The site on the pyrimidine/purine nucleoside phosphorylase from Pseudacidovorax poses a mixed chemical problem. Its strands and loops place aromatic and aliphatic side chains, which favor burial, beside acidic and backbone groups, which need polar partners once water is displaced. The binder is a nanobody.

Target sequence: MSIQKTLDGVSVATSANVYFDGKCVSHGVTLADGRKCTVGVILPASLTFNTGAPEIMEGTAGSCEYRLDGESEWKRSAAGEKFNIPGNSKFEIRVSGEPYSYICHFG

Starting binder: EVQLVESGGGLVQPGRSLTLSCAASGFTFSSYNMGWYRQAPGKQRELVAAIHKNIILYADSVKGRFTISRDNAKNSIYLQMNSLRPEDTALYYCAAQAQGSTKYYWGQGTQVTVSS

Here is the predicted structure of the unmutated complex.
Amino acid sequence: MSIQKTLDGVSVATSANVYFDGKCVSHGVTLADGRKCTVGVILPASLTFNTGAPEIMEGTAGSCEYRLDGESEWKRSAAGEKFNIPGNSKFEIRVSGEPYSYICHFG
Amino acid sequence: EVQLVESGGGLVQPGRSLTLSCAASGFTFSSYNMGWYRQAPGKQRELVAAIHKNIILYADSVKGRFTISRDNAKNSIYLQMNSLRPEDTALYYCAAQAQGSTKYYWGQGTQVTVSS
Repeated sequence: MSIQKTLDGVSVATSANVYFDGKCVSHGVTLADGRKCTVGVILPASLTFNTGAPEIMEGTAGSCEYRLDGESEWKRSAAGEKFNIPGNSKFEIRVSGEPYSYICHFG
Repeated sequence: EVQLVESGGGLVQPGRSLTLSCAASGFTFSSYNMGWYRQAPGKQRELVAAIHKNIILYADSVKGRFTISRDNAKNSIYLQMNSLRPEDTALYYCAAQAQGSTKYYWGQGTQVTVSS
């Protein structure tokens, strides 16, 4: 597995998305080919994400546990790993210890 | 003029359920962070559940029992409260915050009392 260290040639929205007093922070990013993503971090917390469009979470540092809607078991995802979330759904994510850094891809 | 109007509070027995509603007006609803807070007598106001864009946070004491939801078409948020306990007795407030702002707007609150 390889870890994405940099995104080159991108536009970054400089106004941060700050959630829950900083437990999750992200910036919108437009890639060189025009596709959109967010780059962010989740500090130790348990959060539920509602999805509109399908998403792919790609870890870049640390690790998390996640559970998709309708599933009973928690799965682990670490830096260099990806997981898919269906659109119009939800998933739980929990981070303990070290922060989890990620790129979230849409569509 | 931001307005938040809570409803759905009442007296219920332990183990029962209630649904709280908050109707909002006076702002672009979809661009605000929304949440439910509660305050019991002699205690500080505490977060129960918040929904910021597509992300939800629950207080540990209510996780698994309470569900927050948001209906942008009705400019409303809801709190489904299941398996209610006497410790959930409090005045429940709807709160709204523009993204990136430190200012909160509050409703008048709706009383929830859980006792036998």

All structures and binding outcomes here are computational estimates, and none has been measured. Numbering runs sequentially along each chain and follows no antibody scheme.

The starting design, the first running best, engages through CDR2. Its A50, H52, I55 and L57 gather around target F20, while its N54 and I56 pair backbone to backbone with target N50 and T48.

## Round 1: positions 54 and 56

With N to S at position 54 and I to L at position 56, predicted binding gets worse. The original residues pair with the target's backbone, and the variant cannot be placed reliably. Either substitution may disturb that pairing.

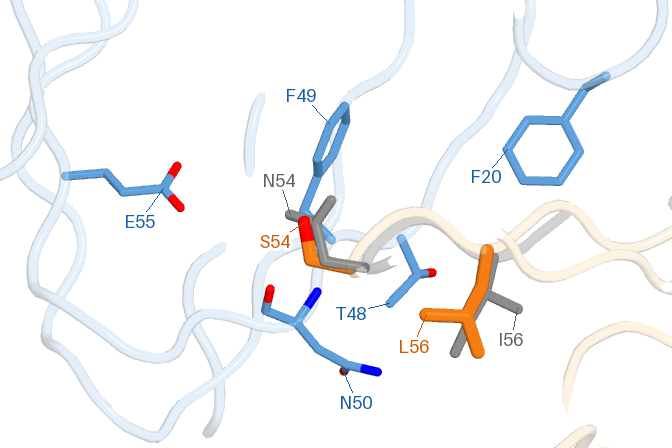
Substitutions N54S and I56L near target T48, F49 and N50, with old side chains gray, new ones orange and target residues blue. Dashes in these pictures mark polar contacts in a single prediction; the discussion ignores those that don't recur across predictions.

## Round 2: positions 52 and 99

When H to S at position 52 and Q to T at position 99 enter the binder, computed affinity falls sharply. H52 lies against target Y19 and F20 and hydrogen bonds to the latter's backbone, whereas Q99 has no stable contact. Losing the ring may matter, but the variant's placement is uncertain and neither substitution is isolated.

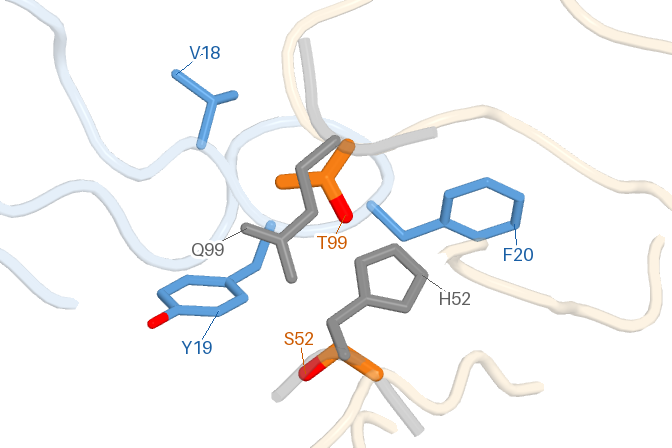
H52S and Q99T with target V18, Y19 and F20.

## Round 3: position 55

I to P at position 55 is predicted to be strongly unfavorable. Isoleucine nestles among target Y19, F20, L47 and F49, and no dependable binding mode emerges with proline, which probably fills that space poorly.

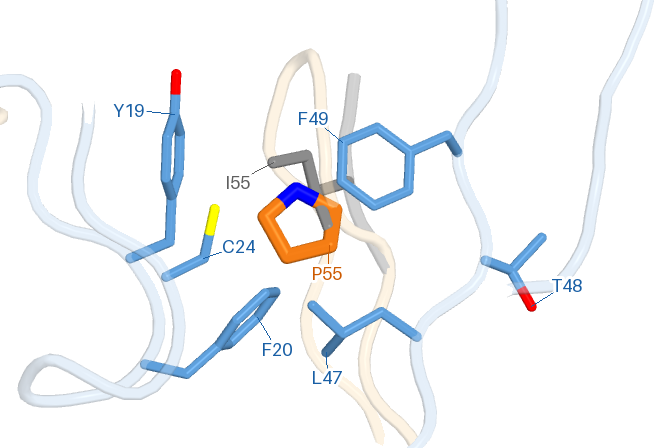
I55P overlaid on the earlier pose, with target Y19, F20, L47 and F49.

## Round 4: position 55

For I to L at position 55, modelled binding gets much worse. Leucine is similarly hydrophobic, yet the complex becomes uncertain. The target's nonpolar cluster seems to require isoleucine's particular shape.

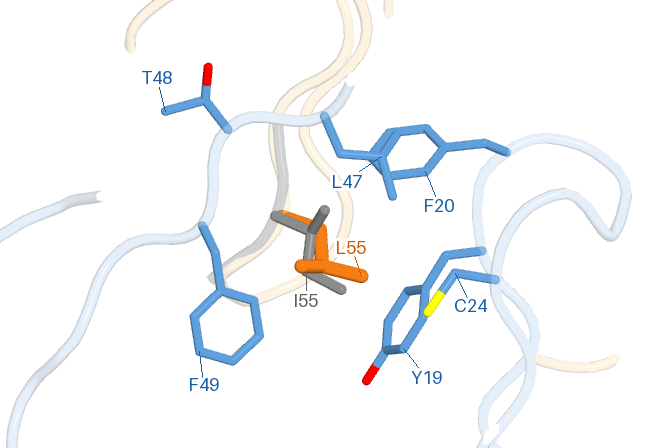
I55L among target Y19, F20, L47 and F49.

## Round 5: position 33

Putting in N to E at position 33 raises predicted affinity. This CDR1 asparagine has no steady partner, but glutamate, perhaps through its longer reach, touches target F20 and hydrogen bonds to its backbone, while binder H52 loses its bond there. Binder K53 gains a hydrogen bond to target N17, and binder Q99 now meets target N17 and bonds to the A16 backbone. E33 joins the running best.

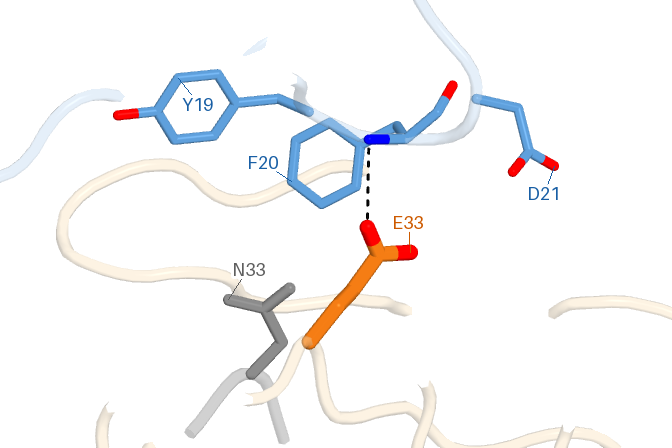
N33E beside target Y19, F20 and D21.

## Round 6: positions 55 and 56

I to Y at position 55 with I to M at position 56 computes as highly unfavorable. No trustworthy arrangement is found. Tyrosine may overfill the cluster that holds I55, though methionine could also unsettle the pairing with target T48.

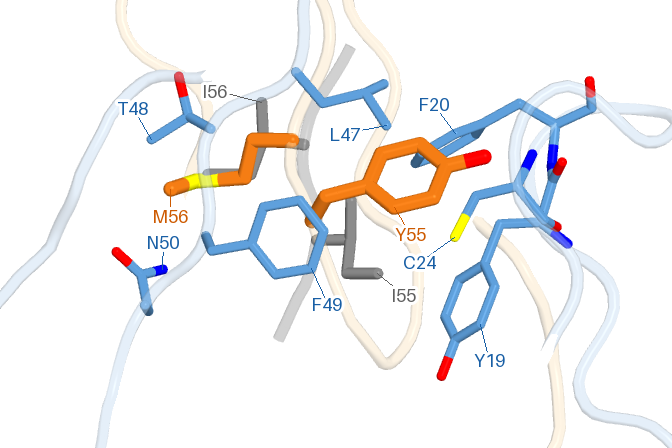
I55Y and I56M overlaid on the earlier pose, with target Y19, F20, T48 and F49.

## Round 7: position 57

With L to F at position 57, expected binding gets worse. Phenylalanine keeps leucine's contacts with target F20 and L47 and also reaches target K23. The ring may fit less comfortably despite touching more.

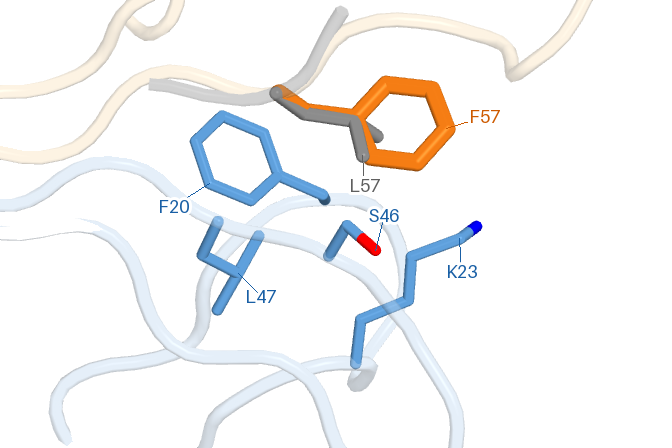
L57F near target F20, K23 and L47.

## Round 8: positions 50 and 55

When the binder takes A to V at position 50 and I to T at position 55, predicted affinity drops steeply. Both original residues touch target F20, and the variant has no clear docking. Valine may crowd that ring, or threonine may be too small and polar for the cluster.

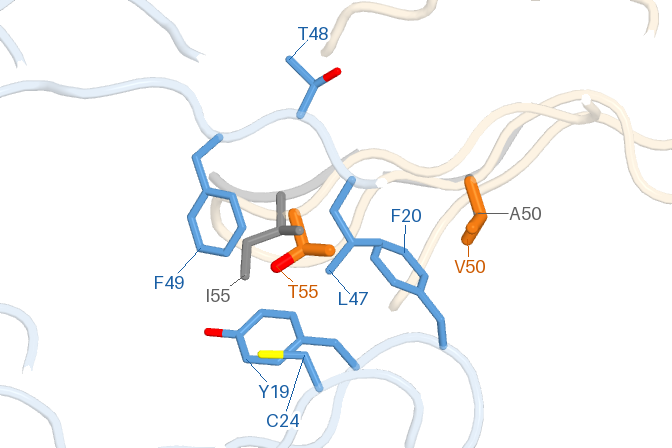
A50V and I55T overlaid on the earlier pose, with target Y19, F20, L47 and F49.

## Round 9: position 99

Q to Y at position 99, in CDR3, is unfavorable in the prediction. Tyrosine keeps glutamine's hydrogen bond to the target's A16 backbone and adds bonds to its N17 and V18 backbone, but binder K53 loses target N17. That trade may outweigh the gain.

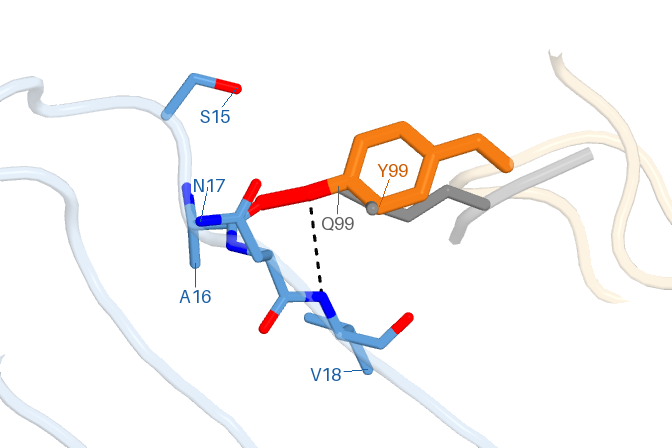
Q99Y beside target A16, N17 and V18.

## Round 10: positions 97 and 99

For Q to N at position 97 with Q to V at position 99, computed binding worsens. Position 97 loses a glancing contact with target D21. Valine still touches target V18 but gives up target N17 and the A16 backbone bond, a plausible cost of a nonpolar side chain, though the effects are not separable.

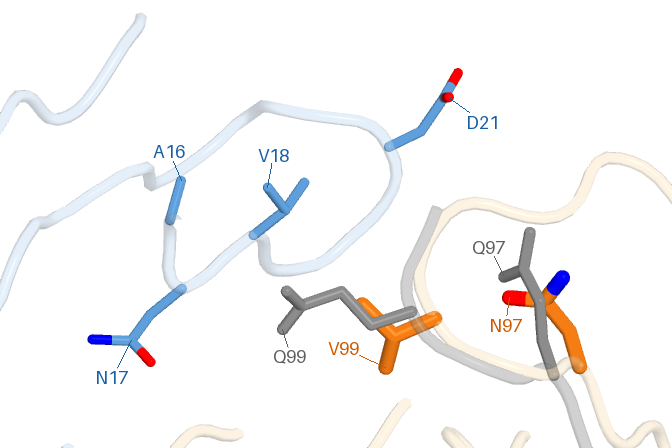
Q97N and Q99V with target A16, N17, V18 and D21.

## Round 11: position 52

Introducing H to D at position 52 lowers modelled affinity. Aspartate keeps contact with target Y19 and adds F20, and binder K63 reaches target S46. However, binder K53 and Q99 lose their links to target N17 and A16, suggesting that an acid here disturbs the neighboring polar contacts.

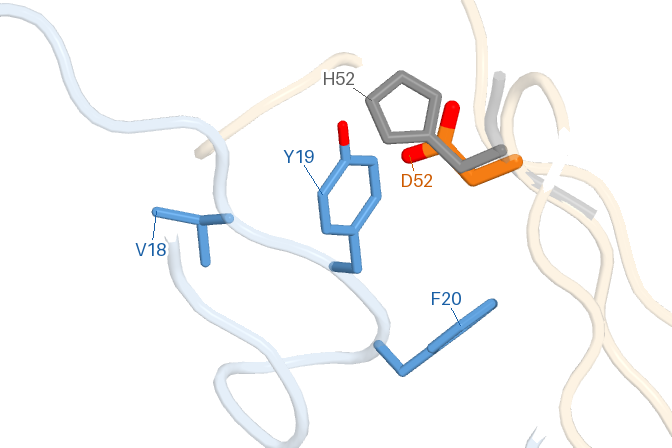
H52D against target V18, Y19 and F20.

## Round 12: positions 51 and 54

I to M at position 51 plus N to L at position 54 is predicted to be unfavorable. Position 51 only grazes target F20 either way. Leucine preserves packing and backbone pairing with target N50 but lacks asparagine's additional bond to that backbone, a possible source of the loss.

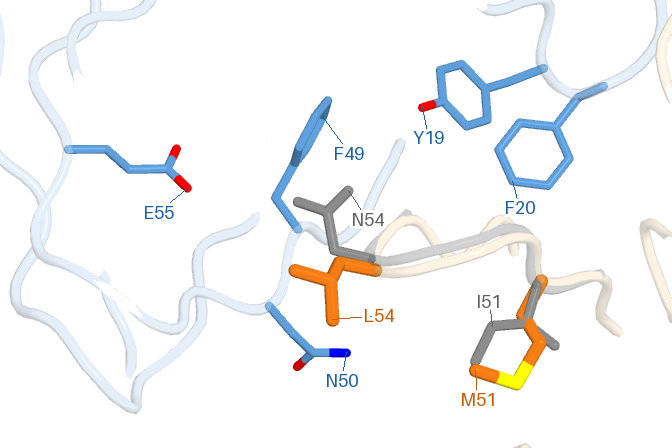
I51M and N54L with target F20, F49 and N50.

## Round 13: positions 50 and 52

With A to L at position 50 and H to M at position 52, predicted binding gets far worse. The originals rest on target F20 and Y19, respectively, and the variant's contacts cannot be trusted. Crowding at 50 or lost polarity at 52 could contribute.

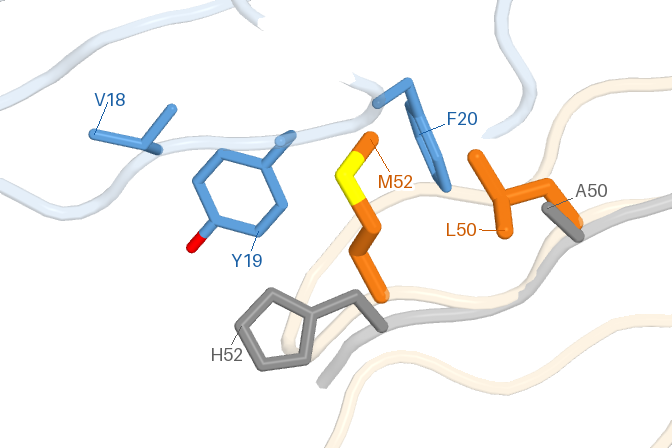
A50L and H52M overlaid on the earlier pose, with target V18, Y19 and F20.

## Round 14: position 56

When I to H at position 56 goes in, expected affinity falls a long way. Backbone pairing with target T48 survives, and binder Q99 merely slips off target N17. The contacts do not explain so large a loss.

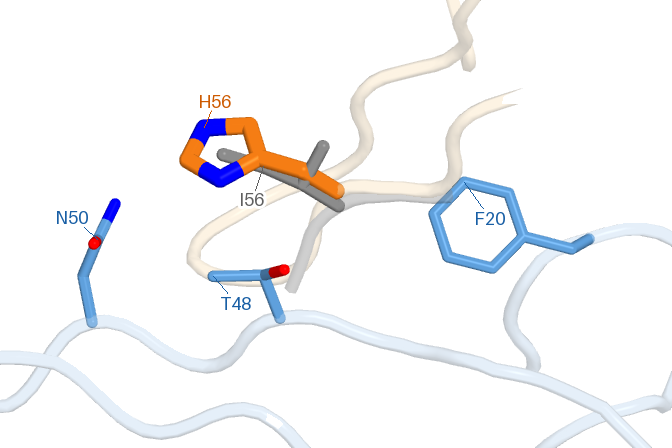
I56H near target T48 and N50.

## Round 15: position 33

E to M at position 33 computes as unfavorable. Methionine still lies against target F20 but loses the hydrogen bond to its backbone. Glutamate's polar tip appears to matter, and a new salt bridge from binder K63 to target E92 does not compensate.

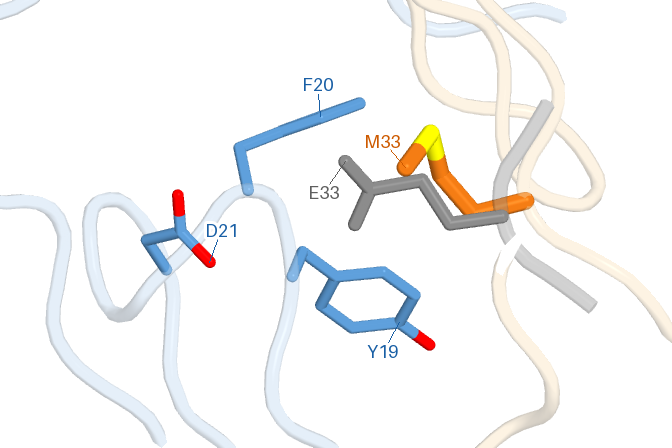
E33M beside target Y19, F20 and D21.

## Round 16: positions 52 and 104

With H to K at position 52 and Y to R at position 104, predicted binding gets better. Lysine retains contact with target Y19 and adds a hydrogen bond to the target's V18 backbone. In CDR3, arginine replaces tyrosine's hydrogen bond to target D21 with a salt bridge, while binder Q99 loses touch with target N17. Either substitution could supply the gain, and both enter the running best.

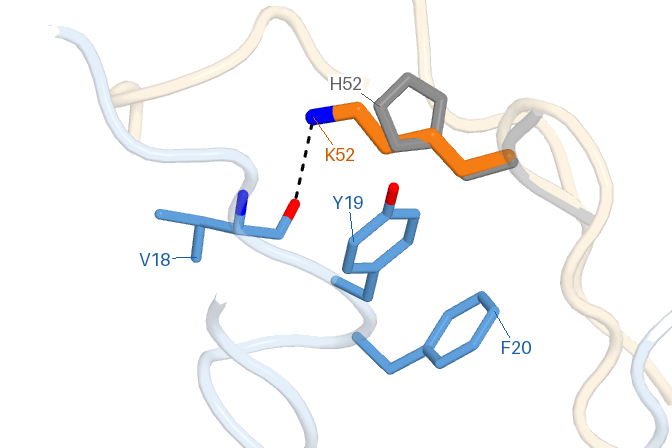
H52K with target V18, Y19 and F20.

## Round 17: position 33

Putting in E to Y at position 33 greatly reduces computed affinity. Glutamate touches target F20 and bonds to its backbone, whereas tyrosine yields no credible complex. Its ring is perhaps too bulky here.

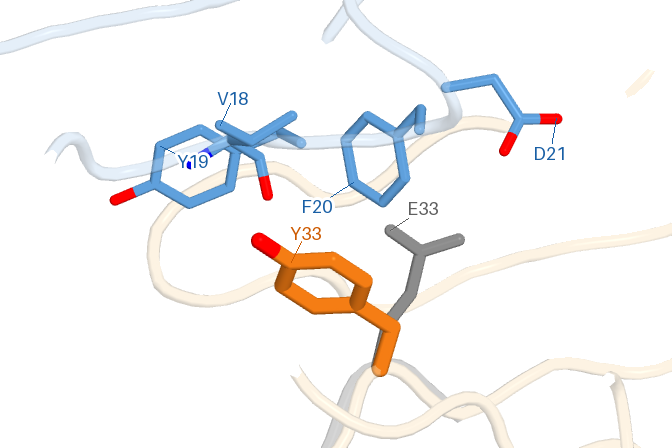
E33Y overlaid on the earlier pose, with target Y19, F20 and D21.

## Round 18: position 99

Q to N at position 99 is favorable in the model. Asparagine keeps the hydrogen bond to the target's A16 backbone and adds one at its V18. Since tyrosine also adds bonds yet fares worse, the compact fit of this amide probably matters. N99 joins the running best.

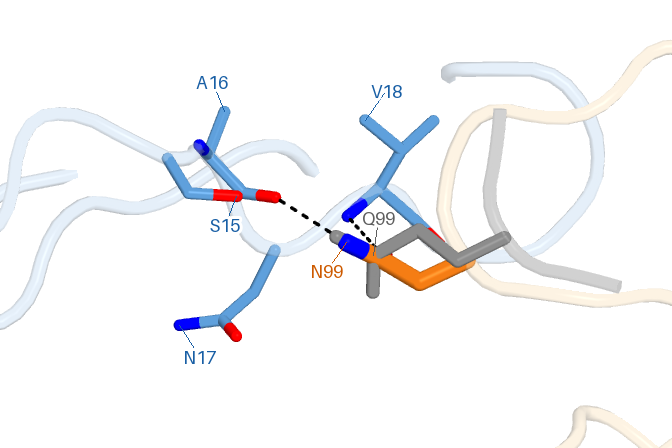
Q99N beside target A16, N17 and V18.

## Round 19: positions 28 and 57

For T to P at position 28 with L to D at position 57, predicted binding gets much worse. The binder shifts, and proline brushes target Y19, where threonine has no lasting contact. Aspartate loses leucine's hold on target F20 and L47, and binder N54 stops packing against target N50. Charge on that nonpolar surface is a likely cost, though it is not tested alone.

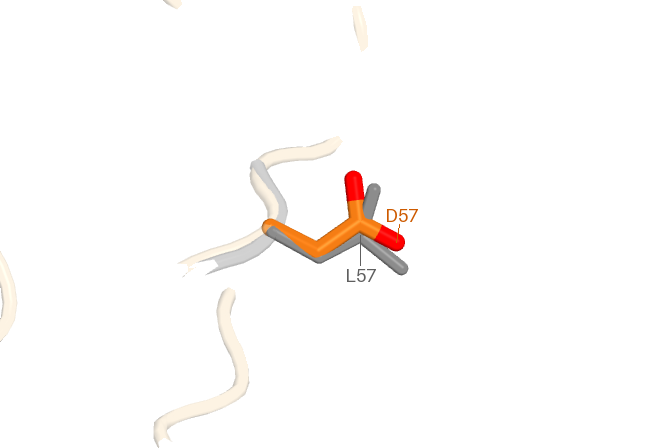
L57D, with the old binder overlaid on the new pose and no target residue close enough to draw.

## What the target wants

The overall best is the design from round 18, predicted to bind far better than the start. It carries N to E at position 33, H to K at 52, Q to N at 99 and Y to R at 104.

Final binder: EVQLVESGGGLVQPGRSLTLSCAASGFTFSSYEMGWYRQAPGKQRELVAAIKKNIILYADSVKGRFTISRDNAKNSIYLQMNSLRPEDTALYYCAAQANGSTKRYWGQGTQVTVSS

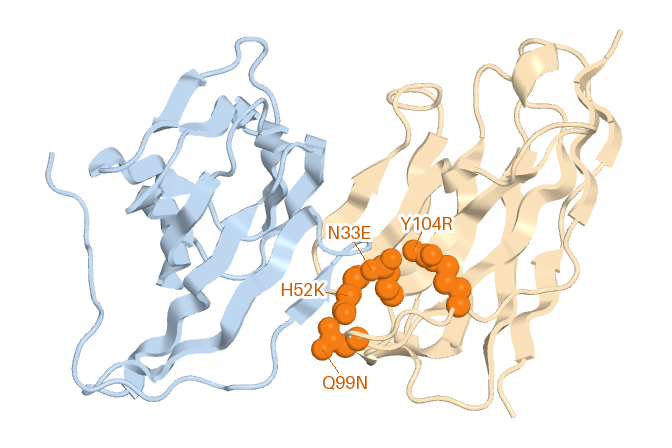
The final complex, with the target pale blue, the binder pale orange and side chains that differ from the start as orange spheres.

In this confidently modelled interface, the predictions favor a closely fitted nonpolar core in CDR2: isoleucine at 55 among target Y19, F20, L47 and F49, with small A50 and aliphatic L57 against target F20. Binder N54 and I56 pair with the neighboring target strand and are best retained, although substitutions at 50 and 54 are only tested alongside others.

Around that core, the predictions favor polar side chains that reach the target's backbone: glutamate at 33 for target F20, lysine at 52 for target V18, and asparagine at 99 for target A16 and V18. Binder K53 bonds to target N17, and binder R104 offers positive charge to target D21.

They disfavor reshaping I55, aromatic rings at 33, 56, 57 or 99, and acids at 52 or, less certainly, 57. Added contacts alone are a poor guide to predicted affinity at this site.